Side-chain replacements in a nanobody against an Actinomycetes Nudix hydrolase domain-containing protein

Target sequence: MWSIPGGGVERGELLGEALIREVREETGLRLATVGPLAYLVNTTTTRYPSTVVLAFDCTDWDGEIAVHDPDGKVTGAVLLPLEEARKVLGSSSASRPEIEPLLEYLAGSVAGRVWSYRDDRPAD

Starting nanobody, numbered sequentially: QLQLVESGGGLVQAGGSMRLSCAASGSTDDVYTGWHRQAPGKQRELVAAIFLDATFIDDSVKGRFTISRDNTKNTVYLQMNSLKVEDTAVYYCARLTFSDRGKYYWGQGTQVTVSS

Computed backbone of the complex, before any changes:
């Protein structure tokens, strides 16, 4: 399944610290800075509590791809040209809250949009 | 330093099948490989890709084309079935063997011509 790097914030971590750690674990890349907020996704379901996912547009990084995912769920990482990334991510079986905000942002939408979903359906 | 050799192209009648090969001087396990095509007067477009166990097939060829990998030969294949005249194009293999900001290395291309 195609997806972007990321993960949950651990105890004692700030948002930027969690992102830097997850990017390093899942791709081997070192973020020099955490970029600006691209979008925010708020979701809730009847079975799960509300969650907030923040996506950041990070362009200041270095290093080489080397995957060392402790959970073993990420098997590889690749840097793609934007148009190809949009195609492969668009074919993903990821949920609507995961893929729709991402694809709209990659298509050039203005940063900072807040998306809301209830039971995987837009709530706005 | 990376060398890509495409083969398998040629002339085929509509409804026929053809398999393209992209051999490389390295392992295909950790290398993203994309098949692109360029018809006369058109822009080059991605039609299929493979990376590890993940694949992509463009909607225009879904159900007709498949992509696979043989690690023992360091080769990626594009199997093209039920070919149409519209599939006529130069087919290029491209690989990402460096992580430097999505830079591609391209093969020279192989012509596929589908006659009615």
């Amino acid at each position: 399944m195609w997806s972007i790097p990321g993960g949950g914030v651990e105890r004692g971590e700030l948002l930027g610290e969690a992102l830097i750690r997850e990017v390093r674990e899942e791709t081997g890349l070192r973020l020099a800075t955490v970029g600006p907020l691209a979008y925010l996704v708020n979701t809730t379901t009847t079975r799960y509590p509300s969650t907030v996912v923040l996506a950041f547009d990070c362009t200041d990084w270095d290093g080489e791809i080397a995957v060392h995912d402790p959970d073993g769920k990420v098997t590889g990482a690749v840097l793609l040209p934007l148009e190809e990334a949009r195609k492969v991510l668009g074919s993903s079986s990821a949920s609507r809250p995961e893929i729709e905000p991402l694809l709209e942002y990659l298509a050039g939408s203005v940063a900072g949009r807040v998306w809301s979903y209830r039971d995987d359906r837009p709530a706005d | 330093q990376l060398q890509l050799v495409e083969s398998g192209g040629g002339l085929v009648q509509a409804g026929g099948s053809m398999r393209l090969s992209c051999a490389a001087s390295g392992s295909t396990d950790d290398v993203y490989t994309g098949w692109h095509r360029q018809a006369p007067g058109k822009q080059r477009e991605l039609v299929a890709a493979i990376f590890l166990d993940a694949t992509f097939i463009d909607d225009s060829v879904k159900g007709r084309f498949t992509i696979s990998r043989d690690n023992t030969k360091n080769t990626v294949y594009l199997q093209m079935n039920s070919l149409k005249v519209e599939d006529t194009a130069v087919y290029y293999c491209a690989r990402l063997t460096f992580s430097d900001r999505g830079k591609y290395y391209w093969g020279q291309g192989t012509q596929v011509t589908v006659s009615s």

All structures and binding outcomes here are computed predictions, with no measurement behind them.

1. Carrying A54T and S99N, the binder is predicted to bind much like the starting design, which remains the reference. In CDR2, threonine 54 rests against target W2 as alanine does, so a slightly larger side chain appears to fit. In CDR3, serine 99 has no steady partner, and asparagine only grazes target E64.

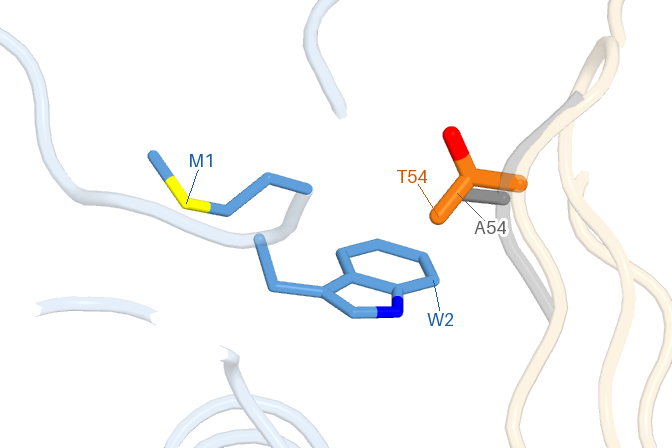
A54T beside target M1 and W2, with the old side chain gray, the new one orange and target residues blue. The close-ups each come from a single predicted structure, whose polar contacts are dashed; some don't hold up in repeat predictions, and the text doesn't count them.

2. As a result of A54H and G102Y, predicted affinity falls sharply. In the reference, A54 lies against target W2 and G102 of CDR3 just brushes target L79. The candidate cannot be placed reliably; either new ring might crowd a site that holds a very small residue.

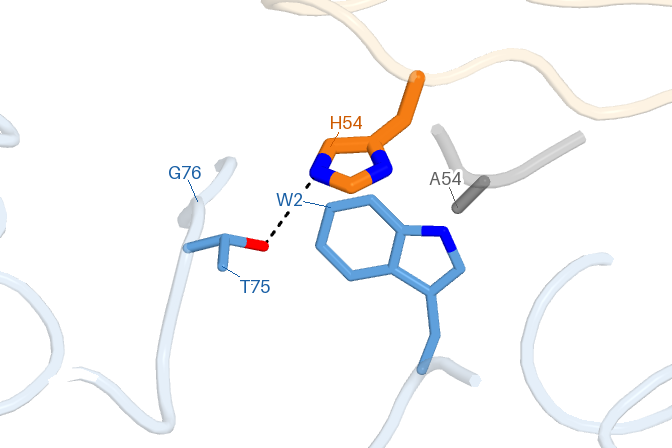
A54H with target W2, T75 and G76.

3. Versus the reference, the Y32H and F51L variant is predicted to be by far the weaker binder. Y32 of CDR1 ordinarily meets target W2, V78 and L80 and hydrogen-bonds to target E84, while F51 of CDR2 covers target W2 and G76 to V78. No dependable pose emerges. Shrinking both side chains may leave this largely nonpolar patch poorly covered.

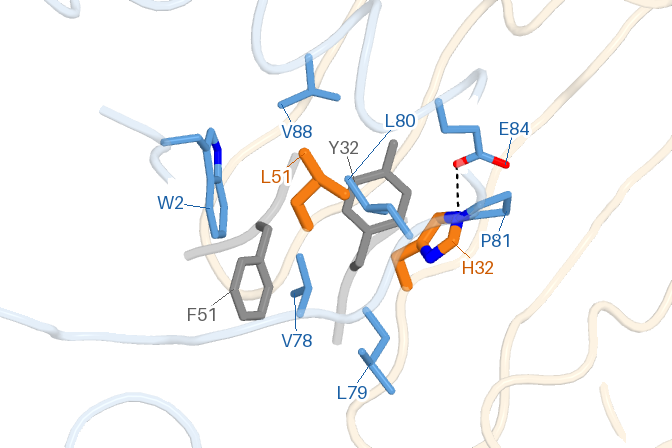
Y32H and F51L among target W2, V78, L80 and E84.

4. Carrying F56E and S99F, the binder is expected to bind far worse than the reference. F56 of CDR2 lies along target helix residues K87, V88 and S91, whereas S99 has no lasting contact. The candidate's position is uncertain, but glutamate plausibly makes a poor substitute for a ring against valine and the hydrocarbon stem of lysine.

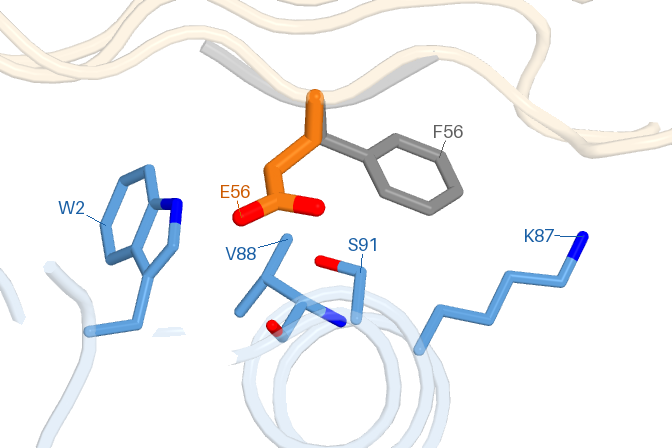
F56E laid onto the reference pose, with target W2, K87, V88 and S91.

5. As a result of F51L and L52F, computed affinity increases, and this candidate becomes the reference. Leucine 51 keeps the contacts with target W2 and G76 to V78, while phenylalanine 52 extends its position's reach from target T75 to G76. The broader coverage may explain the gain. Since F51L is tolerated here, suspicion in candidate 3 shifts toward Y32H.

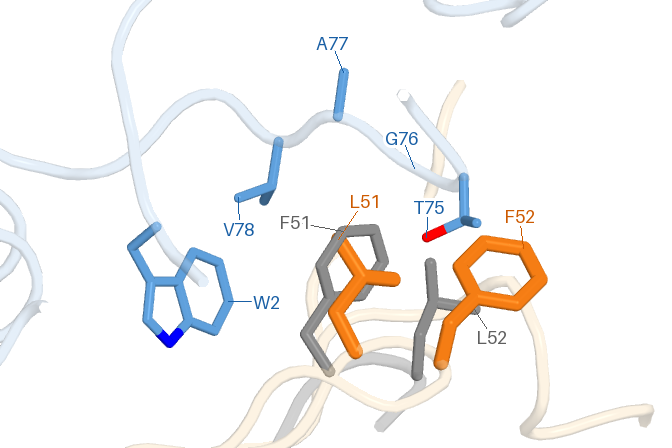
F51L and L52F against target W2 and T75 to V78.

6. Versus the reference, the F56W and F98M variant is modelled as a much weaker binder. The replaced phenylalanines contact the target's K87 to S91 helix and, from CDR3, target I65. Tryptophan may be too bulky for the helix site, though without a trustworthy pose the cause stays open.

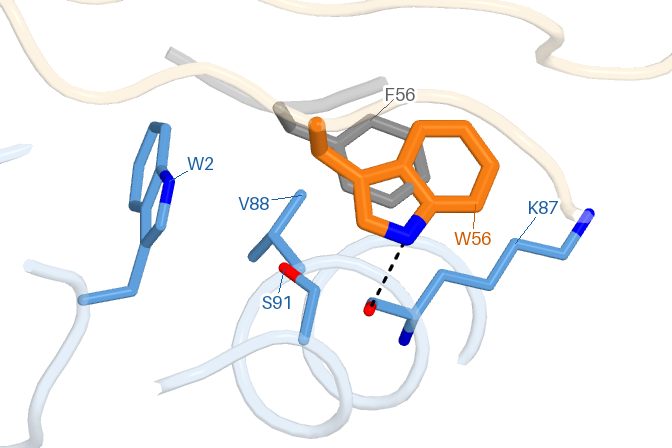
F56W with target W2, K87, V88 and S91.

7. Carrying F56Y and F98N, the binder is predicted to bind better, and both replacements pass into the reference. Tyrosine 56 retains the helix contacts, and asparagine 98 still lies against target I65. Binder Y32 gains packing and a hydrogen bond with target E84, but binder H36 loses its hydrogen bond to that glutamate, and binder L46 and D58 lose their polar links to target K87. These mixed changes do not clearly explain the improvement.

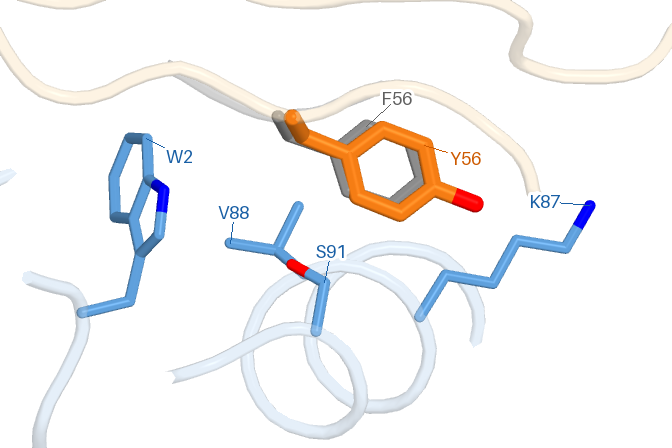
F56Y with target W2, K87, V88 and S91.

8. As a result of F52S and T55I, both in CDR2, predicted affinity decreases. Residue 52 leaves target T75 and G76 for W2, and the backbone hydrogen bond of residue 55 moves from target W2 to S91. Binder Y32 also loses its hold on target W2 and V78 and its hydrogen bond to E84. The binder appears to settle in a shifted, less favorable position.

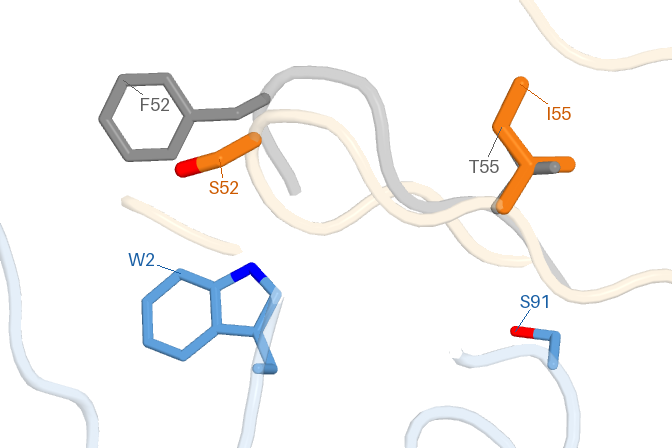
F52S and T55I with target W2 and S91, the old binder laid onto the new pose.

9. Versus the reference, the L96Q variant is predicted to be the stronger binder, and it takes over as reference. This CDR3 leucine makes nonpolar contact with target V78 and L80; glutamine instead hydrogen-bonds to the backbone of target L79. Binder R101 gains a salt bridge to target D62, while binder Y32 releases target E84. An amide probably suits the site because it satisfies a backbone group that leucine cannot.

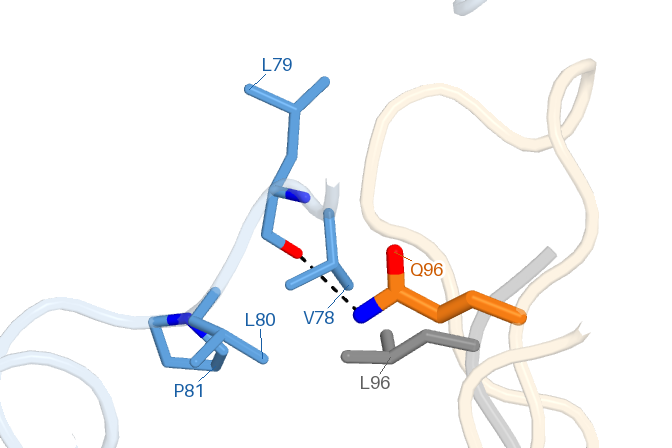
L96Q beside target V78 to P81.

10. Carrying D58I, the binder is expected to bind far worse. In the current reference, this CDR2 aspartate again forms a salt bridge with target K87, whereas isoleucine finds no stable contact. With no other replacement involved, the missing charge pair is the likely cause.

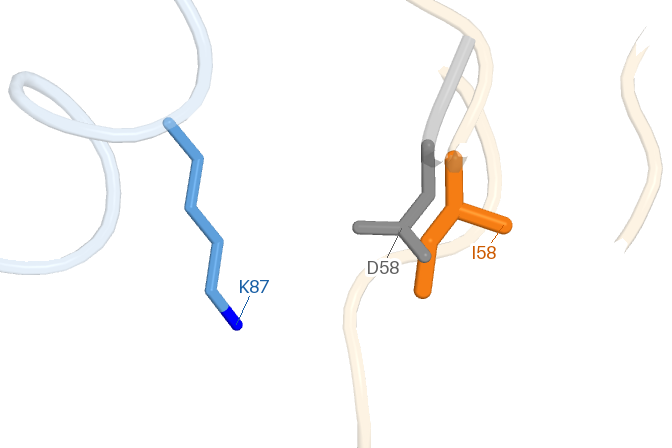
D58I with target K87.

11. With F52N and A54N, computed affinity roughly holds, and the reference is unchanged. Residue 52 exchanges its packing for a hydrogen bond to the backbone of target T75. Asparagine 54 stays on target W2 and bonds to the backbone of target M1. Polar contacts seem able to compensate for the lost ring.

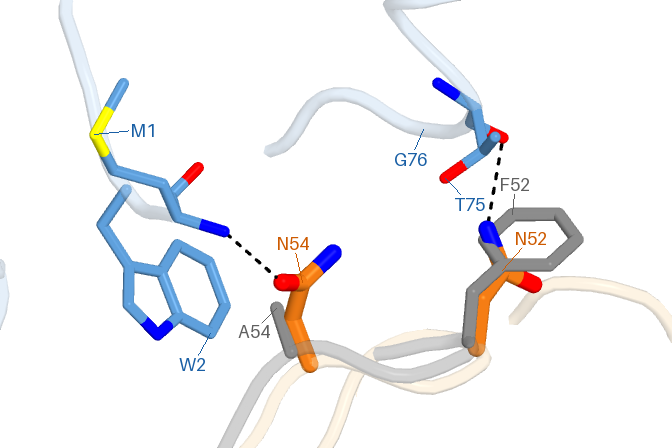
F52N and A54N with target M1, W2, T75 and G76.

12. Versus the reference, the N98Y and G102K variant is predicted to bind far more weakly. Tyrosine 98 still touches target I65 but lacks the backbone-to-backbone hydrogen bond present with asparagine. Lysine 102 reaches target W61, and the salt bridge from binder R101 to target D62 disappears. The larger side chains may push CDR3 out of alignment with this target loop.

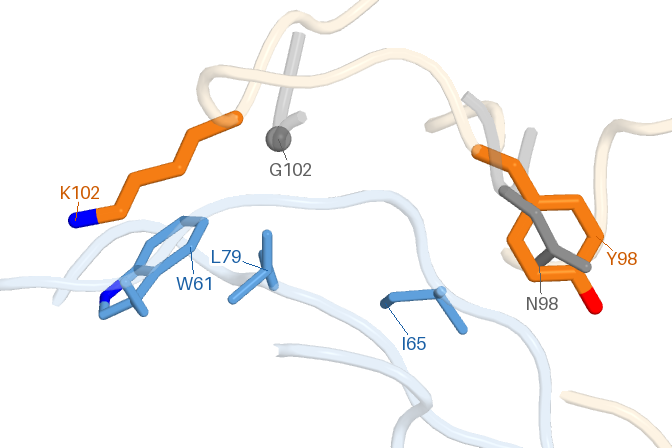
N98Y and G102K with target W61, I65 and L79.

13. Carrying A54I and Y104N, the binder is modelled to bind far worse. Isoleucine 54 keeps target W2 and adds M1. Y104 of CDR3 lies against target P81 and E84 and hydrogen-bonds to the latter, which the shorter asparagine scarcely reaches. That loss is the more evident explanation, although the replacements are not separated.

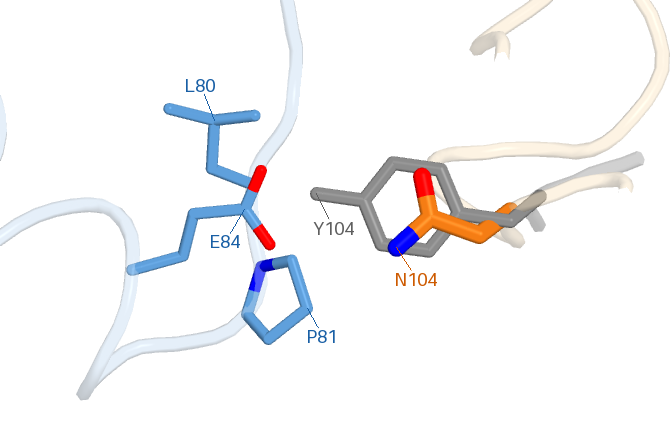
Y104N with target L80, P81 and E84.

14. As a result of Y32H and Y56L, predicted affinity drops steeply. One tyrosine is removed from target W2, V78 and L80, the other from the target helix, and no reliable complex results. Both candidates containing Y32H fare badly, which suggests, without isolating it, that the smaller, more polar ring serves this patch poorly.

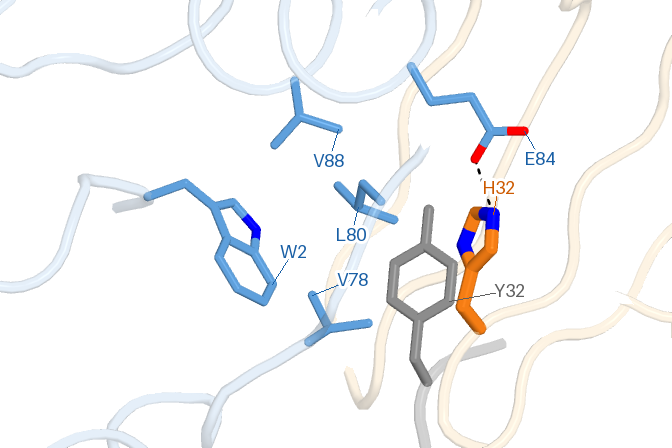
Y32H with target W2, V78, L80, E84 and V88.

15. Versus the reference, the Y56H and R101G variant is expected to be much the weaker binder. Histidine 56 keeps the helix contacts and adds hydrogen bonds to target S91 and the K87 backbone. Glycine 101, however, forfeits arginine's packing on target W61, salt bridge to D62 and hydrogen bond to the G63 backbone. Binder N98 also loses its backbone bond to target I65, so a loosened CDR3 probably outweighs any gain.

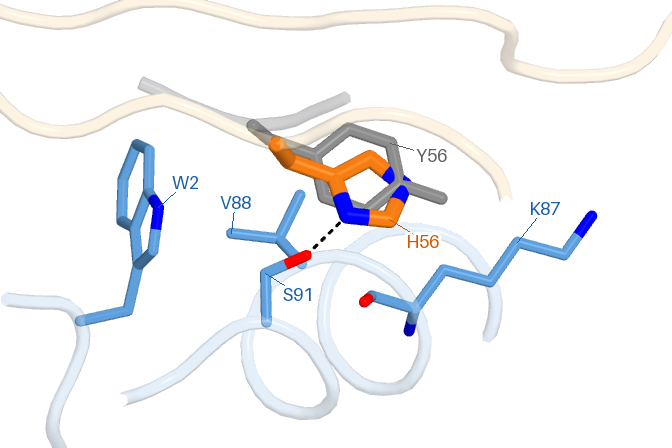
Y56H with target W2, K87, V88 and S91.

16. Carrying Y104R, the binder is predicted to bind about as well as the reference, which is retained. A salt bridge to target E84 replaces tyrosine's hydrogen bond and packing. Binder D100 and R101 gain backbone hydrogen bonds to target E64, although the aspartate also brings a like charge close to it. Charge pairing appears to be a workable alternative to the ring.

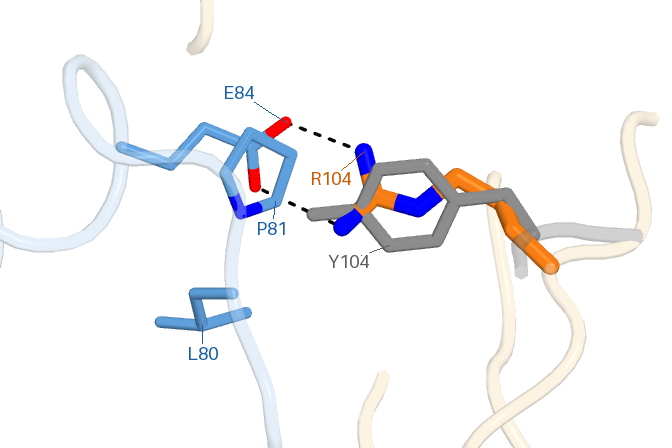
Y104R with target L80, P81 and E84.

17. As a result of L51W and F52H, computed affinity decreases greatly. Tryptophan 51 meets the same target residues as leucine, while histidine 52 hydrogen-bonds to the backbone of target T75 but leaves G76. Further away, binder S99 loses target E64 and binder R101 loses its salt bridge. The local contacts explain little; added bulk may shift the binder enough to disturb CDR3.

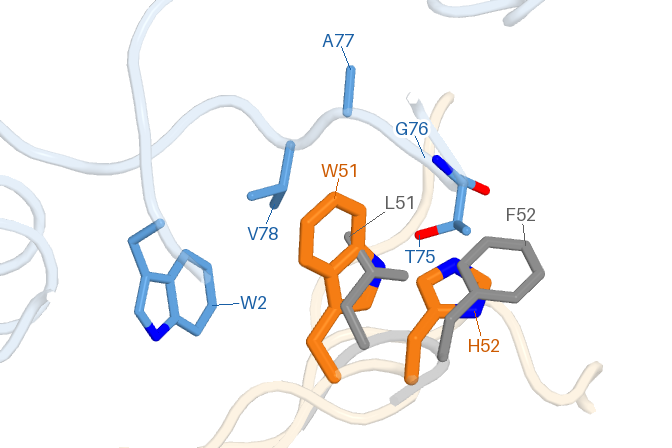
L51W and F52H against target W2 and T75 to V78.

18. Versus the reference, the A54Y and S99R variant is predicted to be the weaker binder. Tyrosine 54 touches target M1 as well as W2. Serine 99 rests on target E64 in this reference, but arginine hardly meets it despite their opposite charges. Binder L51 loses target A77 and binder N98 its backbone bond to target I65, suggesting a poorer overall fit.

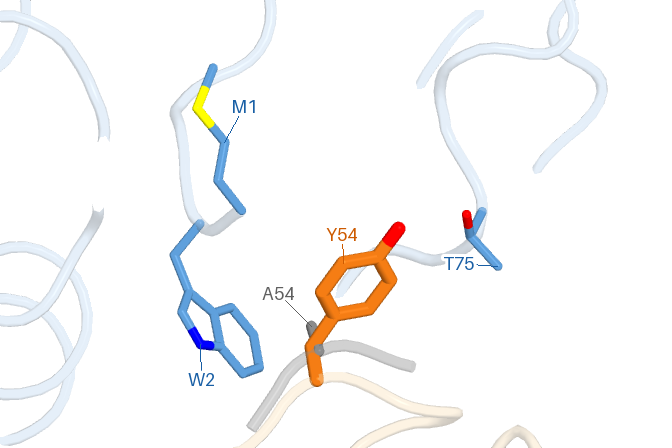
A54Y with target M1, W2 and T75.

The best design is candidate 9, which carries F51L, L52F, F56Y, L96Q and F98N. It is predicted to bind far better than the start, and its interface is modelled with moderate confidence.

Final nanobody: QLQLVESGGGLVQAGGSMRLSCAASGSTDDVYTGWHRQAPGKQRELVAAILFDATYIDDSVKGRFTISRDNTKNTVYLQMNSLKVEDTAVYYCARQTNSDRGKYYWGQGTQVTVSS

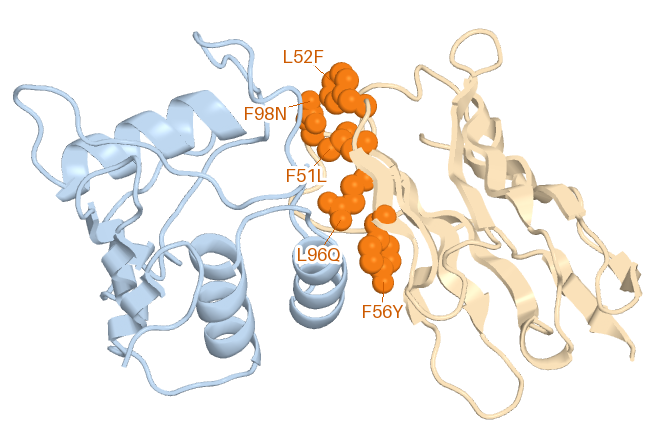
The final complex, with the target pale blue, the binder pale orange and side chains that differ from the start as orange spheres.

The predictions favor nonpolar cover over target W2 and T75 to L80, supplied by binder Y32, L51 and F52, with a small residue at 54. Asparagines at 52 and 54 together do about as well. Along the target helix, they favor tyrosine or phenylalanine at binder position 56, aspartate at 58 opposite target K87, and tyrosine or arginine at 104 opposite target E84. In CDR3, they favor polar recognition: Q96 and N98 bonded to the target backbone, and R101 spanning target W61 to G63.

The clearest change to avoid is a nonpolar replacement such as isoleucine for binder D58. On the less direct evidence of paired replacements, the predictions also disfavor histidine at 32, tryptophan at 51, the other side chains tried at 56, large residues at 54 or 102, and shortening R101 or Y104.